The target is a type II toxin-antitoxin system RelE/ParE family toxin from Caulobacteraceae, or possibly one domain of it: MKRRVVLARAVERDLVRLSDFLAGKSPQAARRSADAIKAAVRSLETFALRGRVTASDLRELNVDFGRDGYVIQYRVEPEIVLVLRISHALEDREP

The starting binder is a nanobody, numbered sequentially along its chain: QVQLQESGGGLVQAGGSLRLSCAASGGTSSIYTMGWFRQAPGKEREFVAASFRLLNITYYADSVRGRFTISRDNAKNTVYLEMNSLKPEDTAVYYCAASQEMTLSLTSVEDYAFWGQGTQVTVSS

Co-folded model of the target and the binder:
């Protein structure tokens, strides 16, 4: 089953912040990070349950740990996956 | 509502280059994605390329990757498609499309609510 992936309004600010962060990197590193985020978010269309459950209706998907790791927080609904936040892994500071 | 106007189509020899433009008006501050589709006679409209406003995220169909480049001028609310190394198989009506939805699902016709009238590209052998 395939769900449409929708980004919540708060994600716009998250993406602006990530864009500013990536502006300080090489163009190639920035492109790799954007491609990783794109691929991970799109994978939720088909594999909505791949992220770990963090609360009753919340999930997290970790993307490319290490220097460029990101966390996608989302909720699965009958017809959509709602992405609530996207953050750099260092911002979370959780193990 | 959002209105889209394509320009830049025409006739070009195989191996040549062409640049398409699409200008958006109305509701443009909420446009997150602009992209290009094409339709050859007797075929379904197919995805070509798209640009998502944030993170400089772009998408390309495999058939055009490496030959076409999408770019965006947010100040002018305009998207461009630089088409190089054109082949007769690229002959089609090219349509500009736009979405006001915050999504990275950008490669299907149903992902876009707004469409231009199309511009003809003809690549002669």
């Amino acid at each position: 089953m395939k769900r449409r992936v929708v980004l919540a309004r708060a994600v716009e600010r998250d993406l602006v912040r990530l864009s500013d962060f990536l502006a300080g990197k090489s163009p190639q590193a920035a492109r790799r990070s954007a491609d990783a985020i794109k691929a991970a978010v799109r994978s939720l269309e088909t594999f909505a349950l791949r992220g770990r459950v963090t609360a009753s209706d919340l999930r997290e998907l970790n993307v490319d740990f290490g220097r460029d790791g990101y966390v996608i927080q989302y909720r699965v609904e009958p017809e959509i996956v709602l992405v609530l936040r996207i953050s750099h892994a260092l911002e979370d500071r959780e193990p | 509502q959002v209105q889209l106007q394509e320009s830049g189509g025409g006739l070009v020899q195989a191996g040549g280059s062409l640049r398409l433009s699409c200008a958006a008006s109305g509701g443009t501050s909420s446009i997150y994605t602009m992209g290009w589709f094409r339709q050859a006679p007797g075929k379904e409209r197919e995805f070509v390329a798209a640009s998502f406003r944030l993170l400089n995220i772009t998408y390309y169909a495999d058939s055009v990757r490496g030959r076409f480049t999408i770019s965006r001028d947010n100040a002018k609310n305009t998207v461009y498609l630089e088409m190089n190394s054109l082949k007769p198989e690229d002959t089609a009506v090219y349509y500009c499309a736009a979405s006001q939805e915050m999504t990275l699902s950008l490669t299907s016709v149903e992902d876009y609510a707004f469409w231009g009238q199309g511009t003809q590209v003809t690549v002669s052998s």

The site combines a target strand, R4 to L7, with helical surfaces bearing the hydrophobic L15, I37 and V41 and the charged E12, K38, R42 and E45. The nanobody's CDR3 meets the strand, CDR2 lies against the helices, and CDR1 reaches E12. All structures and outcomes here are computed predictions, plausible but untested by experiment.

## Mutant 1

With L55→V/T58→D in CDR2, the modelled interface deteriorates sharply, and no reliable pose emerges. Leucine originally rests on the target's L15, L18, S19 and I37, while T58 makes a backbone hydrogen bond with target K38. Valine may be too short for that patch, though aspartate could also contribute.

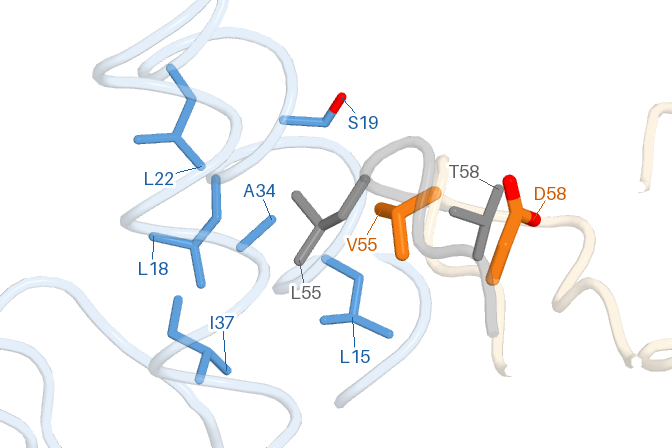
L55→V/T58→D near target L15, L18, S19 and I37, with old side chains gray, new ones orange and target residues blue. These views use one predicted model apiece and draw its polar contacts as dashes; some don't hold up in repeat predictions, and the text doesn't count them.

## Mutant 2

R53→K/L104→S is a much poorer predicted binder, with no dependable placement. R53 in CDR2 forms a salt bridge with target E12, and L104 in CDR3 touches target V41. Lysine preserves the charge, whereas serine gives up hydrophobic surface, perhaps the costlier change.

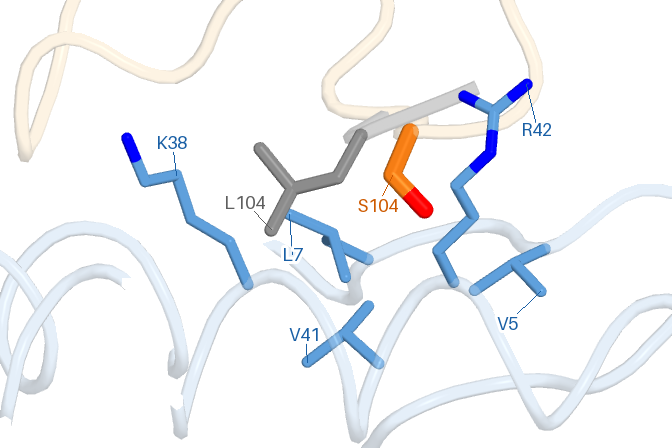
L104→S beside target L7 and V41.

## Mutant 3

F52→N/L104→F brings a large predicted loss. In the starting design, F52 of CDR2 only grazes target L7 and L15, and L104 meets V41. The mutant's pose is too uncertain to show which replacement is at fault.

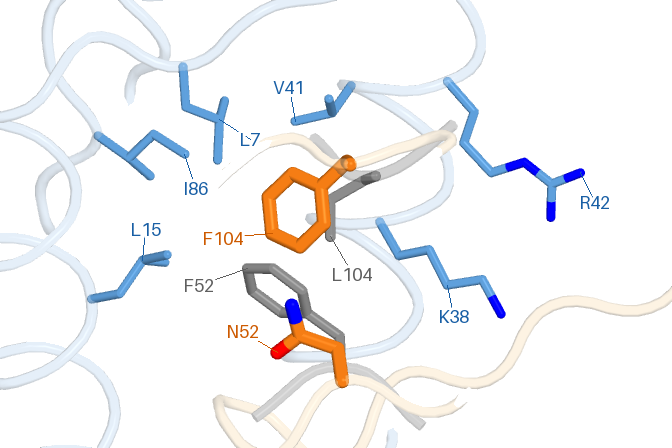
F52→N/L104→F near target L7, L15 and V41.

## Mutant 4

After M102→I in CDR3, predicted affinity falls steeply and the pose becomes uncertain. Methionine lies against target L7, V11 and E12 while its backbone pairs with that of L7. Isoleucine is also hydrophobic, but branches beside the backbone and may fit poorly where a flexible chain lay.

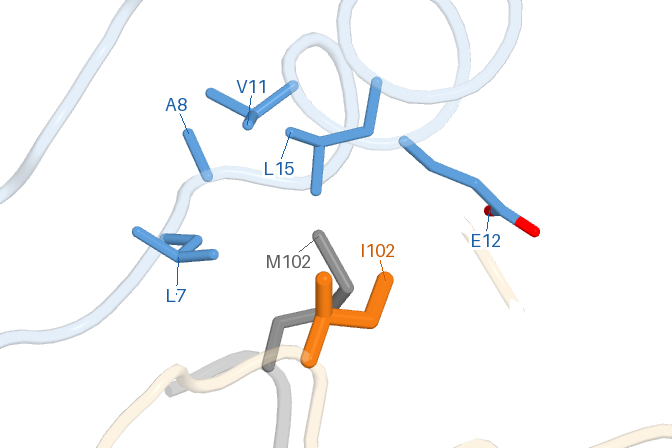
M102→I among target L7, V11 and E12.

## Mutant 5

Y32→S/D111→T is far inferior by the score and yields no trustworthy pose. Y32 in CDR1 both packs against and hydrogen-bonds to target E12; D111 in CDR3 pairs with target R4. Serine lacks the reach and threonine the charge, so either could matter.

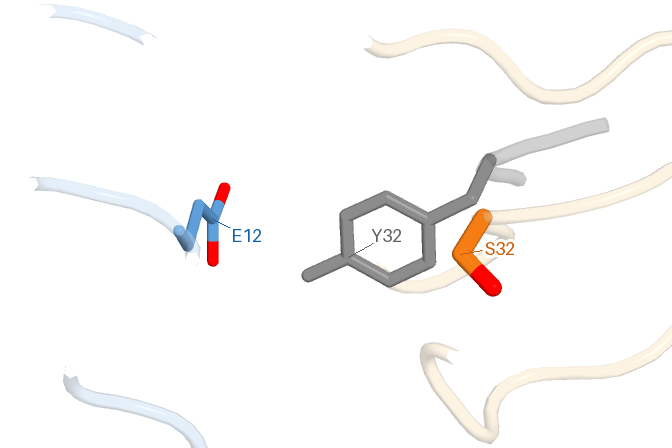
Y32→S beside target E12.

## Mutant 6

L55→Q causes a large predicted loss by itself, leaving the placement unresolved. Glutamine has ample length, but offers a polar amide where leucine covers target L15, L18 and I37. This patch appears to need a nonpolar partner.

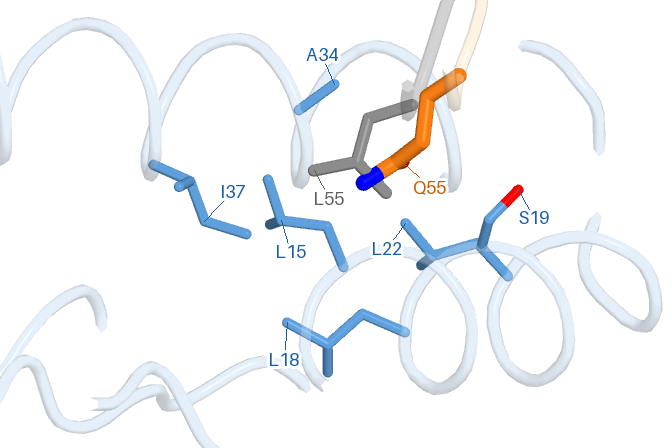
L55→Q, laid onto the earlier pose, near target L15, L18 and I37.

## Mutant 7

The CDR3 pair T103→L/D111→G makes a far poorer predicted binder, without a credible pose. Leucine lacks the hydroxyl with which threonine can bond to the backbone of target V5, and glycine cannot form the salt bridge to target R4. Their effects cannot be separated.

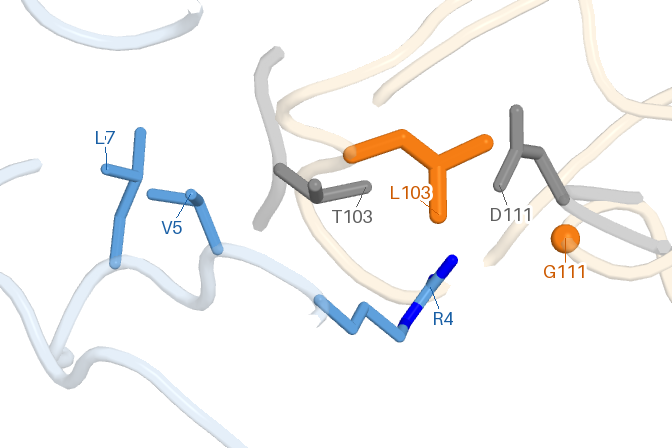
T103→L/D111→G, laid onto the earlier pose, near target R4 and V5.

## Mutant 8

With M102→W, the modelled interface deteriorates severely and no placement is convincing. The broad, rigid indole probably cannot occupy methionine's space among target L7, V11 and E12. As with isoleucine, hydrophobicity alone seems insufficient.

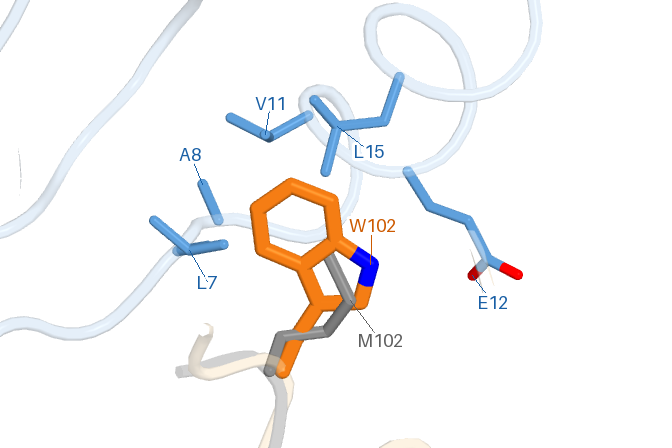
M102→W, laid onto the earlier pose, by target L7, V11 and E12.

## Mutant 9

T58→Y/Y59→D leaves predicted affinity about level and is not retained. In CDR2, Y58 keeps the backbone bond to target K38 and adds packing against R31. D59 trades tyrosine's packing on target K38 and R42 for a salt bridge with R42. Meanwhile the binder's D111 loses its bridge to target R4, so gains and losses may cancel.

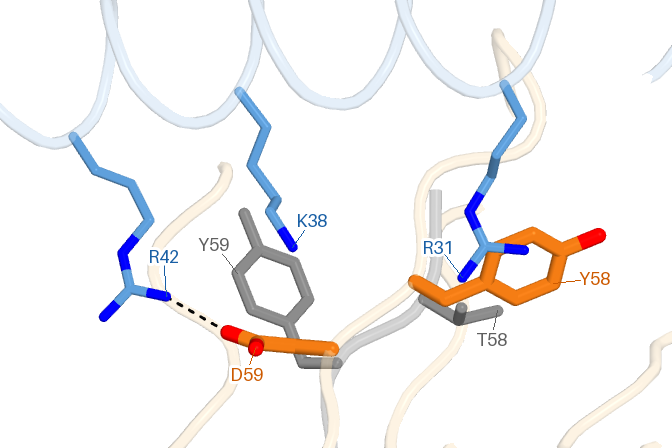
T58→Y/Y59→D with target R31, K38 and R42.

## Mutant 10

Predicted affinity falls heavily with I57→Q in CDR2, and the pose is no longer reliable. Isoleucine leans on target K38, whose side chain is hydrocarbon up to its charged tip. A polar amide presumably covers that stem less well.

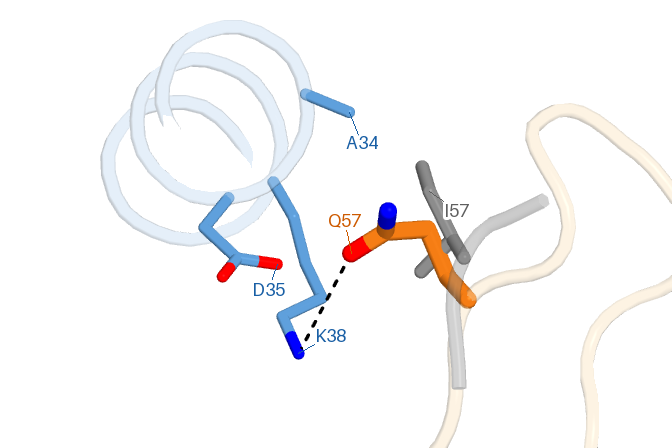
I57→Q near target A34, D35 and K38.

## Mutant 11

With L104→F alone, the modelled interface improves, and this becomes the working design. Where leucine meets only target V41, the ring also reaches L7, L15, K38 and R42, plausibly filling the space between strand and helices. The binder's L54 gains contact with target V16. In hindsight, F52→N is the likely liability in mutant 3.

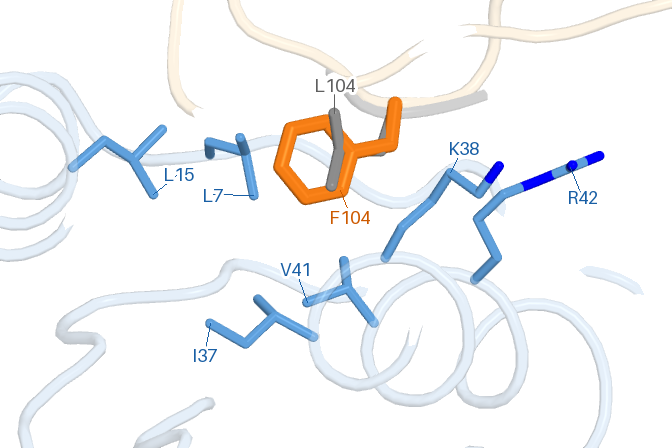
L104→F among target L7, L15, K38, V41 and R42.

## Mutant 12

T103→I/F104→V is superior by the score and is carried forward. The pose shifts. I103 exchanges threonine's hydrogen bond for packing on target R4 and V6. V104 gives up the ring's broad contacts but rests on target V5 and pairs with its backbone. Both new residues are β-branched, which may favor an extended chain alongside the target strand.

CDR2 also resettles: F52 and L54 pack against target L7, and L55 against V41, while their respective contacts with target L15, V16 and L18 disappear.

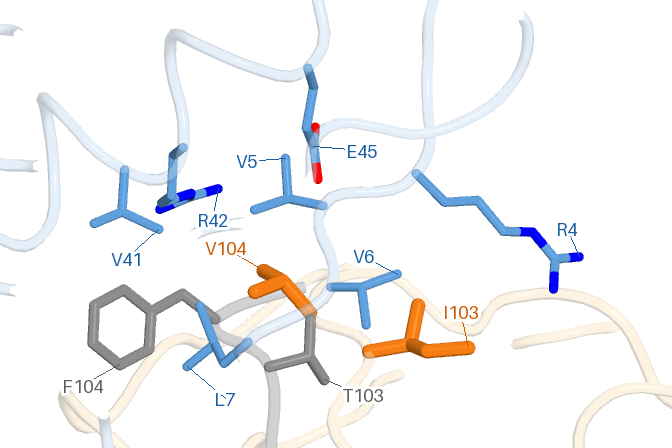
T103→I/F104→V beside target R4, V5, V6 and V41.

## Mutant 13

M102→R/V104→L gives a further predicted gain and becomes the working design. Arginine keeps methionine's backbone pairing with target L7 and its packing, now on L7, A8 and R9, and adds a hydrogen bond to the L7 backbone. Leucine preserves valine's interactions with target V5 and extends to R42. Together these additions apparently outweigh the like charges of binder R102 and target R9 lying close.

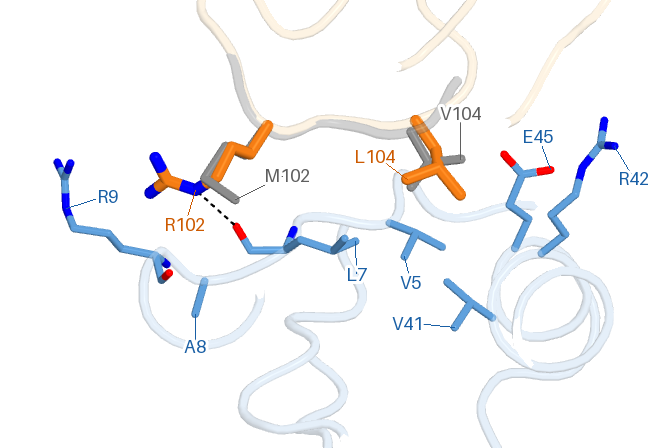
M102→R/V104→L near target V5, L7, R9 and R42.

## Mutant 14

N56→G/R102→K is far inferior to the working design by the score. G56 in CDR2 loses the backbone hydrogen bond to target K38 and hardly meets it. K102 still pairs with and packs on target L7, but lacks arginine's extra hydrogen bond and its contacts with A8 and R9. Either loss may be responsible.

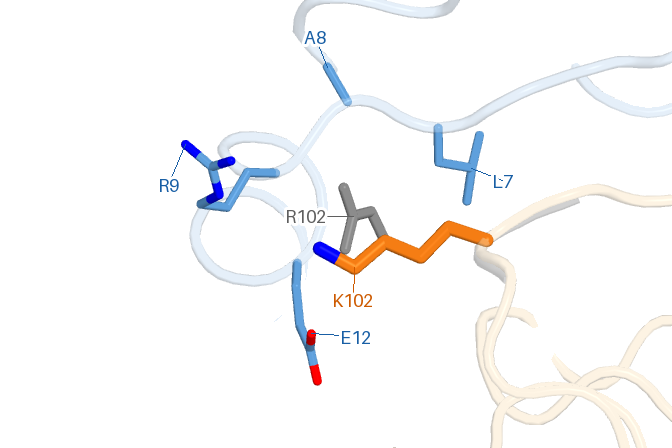
R102→K beside target L7, A8 and R9.

## Mutant 15

L54→F/I57→D in CDR2 produces a predicted loss despite new contacts. F54 keeps target L7 and L15 and reaches K38, V41 and I86, but leaves E12. D57 still touches target K38 and forms a salt bridge with R42. The binder's L55 moves from target V41 to I37 and K38, R53 loses its bridge to target E12, and N56 its bond to K38. That rearrangement seems to cost more than it returns.

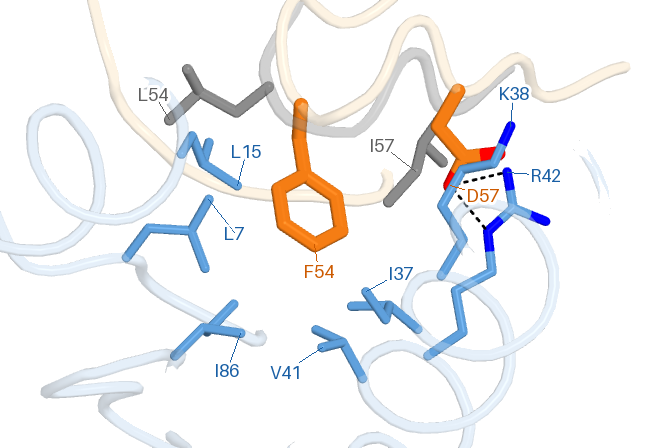
L54→F/I57→D among target L7, L15, K38, V41 and R42.

## Mutant 16

N56→H/T58→S makes little predicted difference, so the working design stands. Histidine maintains the backbone bond to target K38, suggesting that asparagine is not essential. Serine loses threonine's backbone bond, in this pose to target R42, at no evident cost.

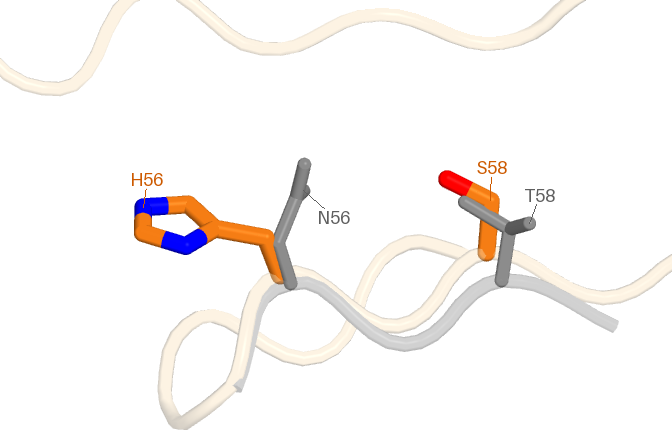
N56→H/T58→S, with no target residue close enough to be drawn.

## Mutant 17

The modelled interface is about as good after I57→L, which is not adopted. Leucine stays on target K38 but releases R42, which the binder's Y59 now contacts. Unlike glutamine, it preserves the nonpolar surface, probably explaining the tolerance.

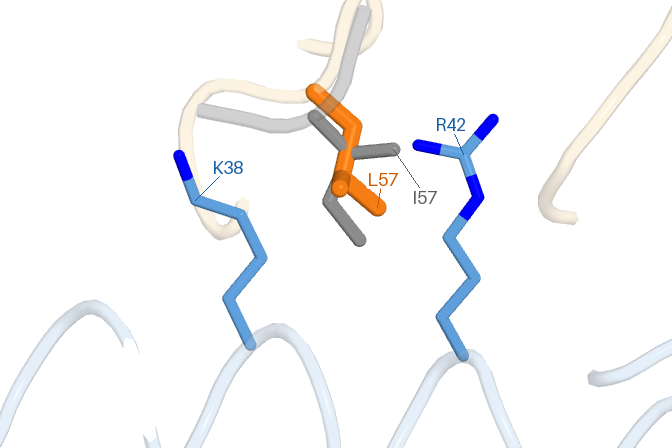
I57→L beside target K38 and R42.

## Mutant 18

With L55→K/I103→W, predicted affinity falls drastically and no clear pose remains. Lysine brings charge where leucine covers target L15 and V41, and tryptophan adds bulk where isoleucine fits against target R4 and V6. The result with L55→Q makes lysine a suspect, without clearing tryptophan.

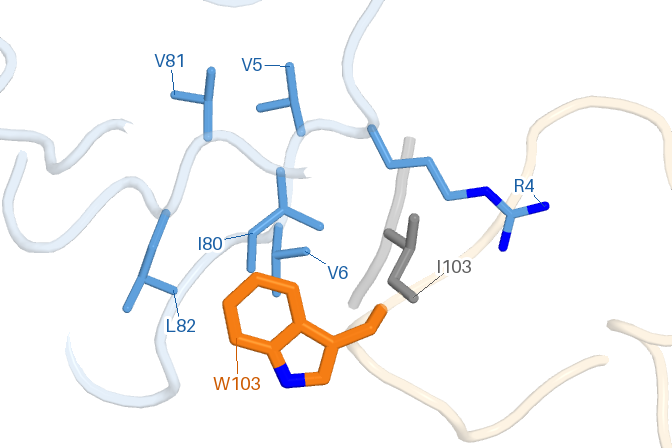
I103→W, laid onto the earlier pose, near target R4, V5 and V6.

## Mutant 19

L55→V/I57→R is a much poorer predicted binder and has no settled pose. Valine shortens the side chain serving target L15 and V41, while arginine puts positive charge where isoleucine touches target K38 and R42. Lost packing and repulsion are both plausible causes.

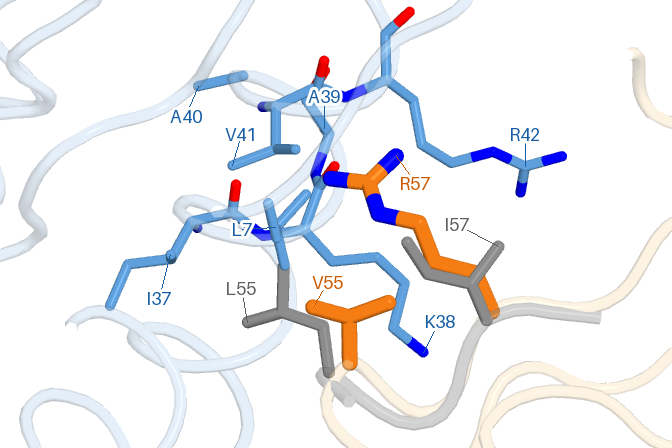
L55→V/I57→R, laid onto the earlier pose, near target K38, V41 and R42.

## The resulting design

Mutant 13 is the best overall, far superior to the start by the score and with a confidently modelled interface. Since position 104 returns to leucine, its net changes are M102→R/T103→I: QVQLQESGGGLVQAGGSLRLSCAASGGTSSIYTMGWFRQAPGKEREFVAASFRLLNITYYADSVRGRFTISRDNAKNTVYLEMNSLKPEDTAVYYCAASQERILSLTSVEDYAFWGQGTQVTVSS

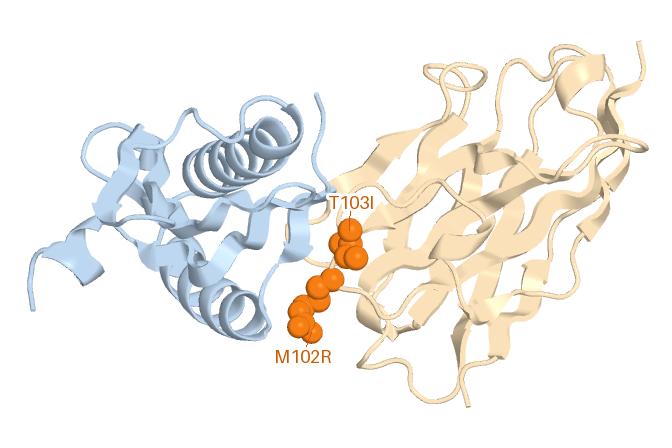
The final complex, with the target pale blue, the binder pale orange and side chains differing from the start as orange spheres.

The predictions favor a CDR3 that runs along the target strand, with binder positions 102 and 104 pairing with the backbones of target L7 and V5. Position 102 suits long, flexible methionine or arginine, though lysine is not shown to substitute. Isoleucine at 103 covers target R4 and V6, and 104 accepts hydrophobic phenylalanine, valine or leucine, depending on pose and neighbors.

In CDR2, the predictions favor keeping F52 and L54 against target L7, leucine at 55 against L15 and V41, and isoleucine or leucine at 57 against K38. Positions 56, 58 and 59 are more permissive. Around this core, the binder's Y32 and R53 engage target E12, S105 bonds to E45, and D111 pairs with R4.

The clearest things to avoid are glutamine at 55 or 57 and isoleucine or tryptophan at 102. Charge at 55 or 57, valine at 55, asparagine at 52 and serine at 104 also accompany predicted losses, though only in combination with other replacements.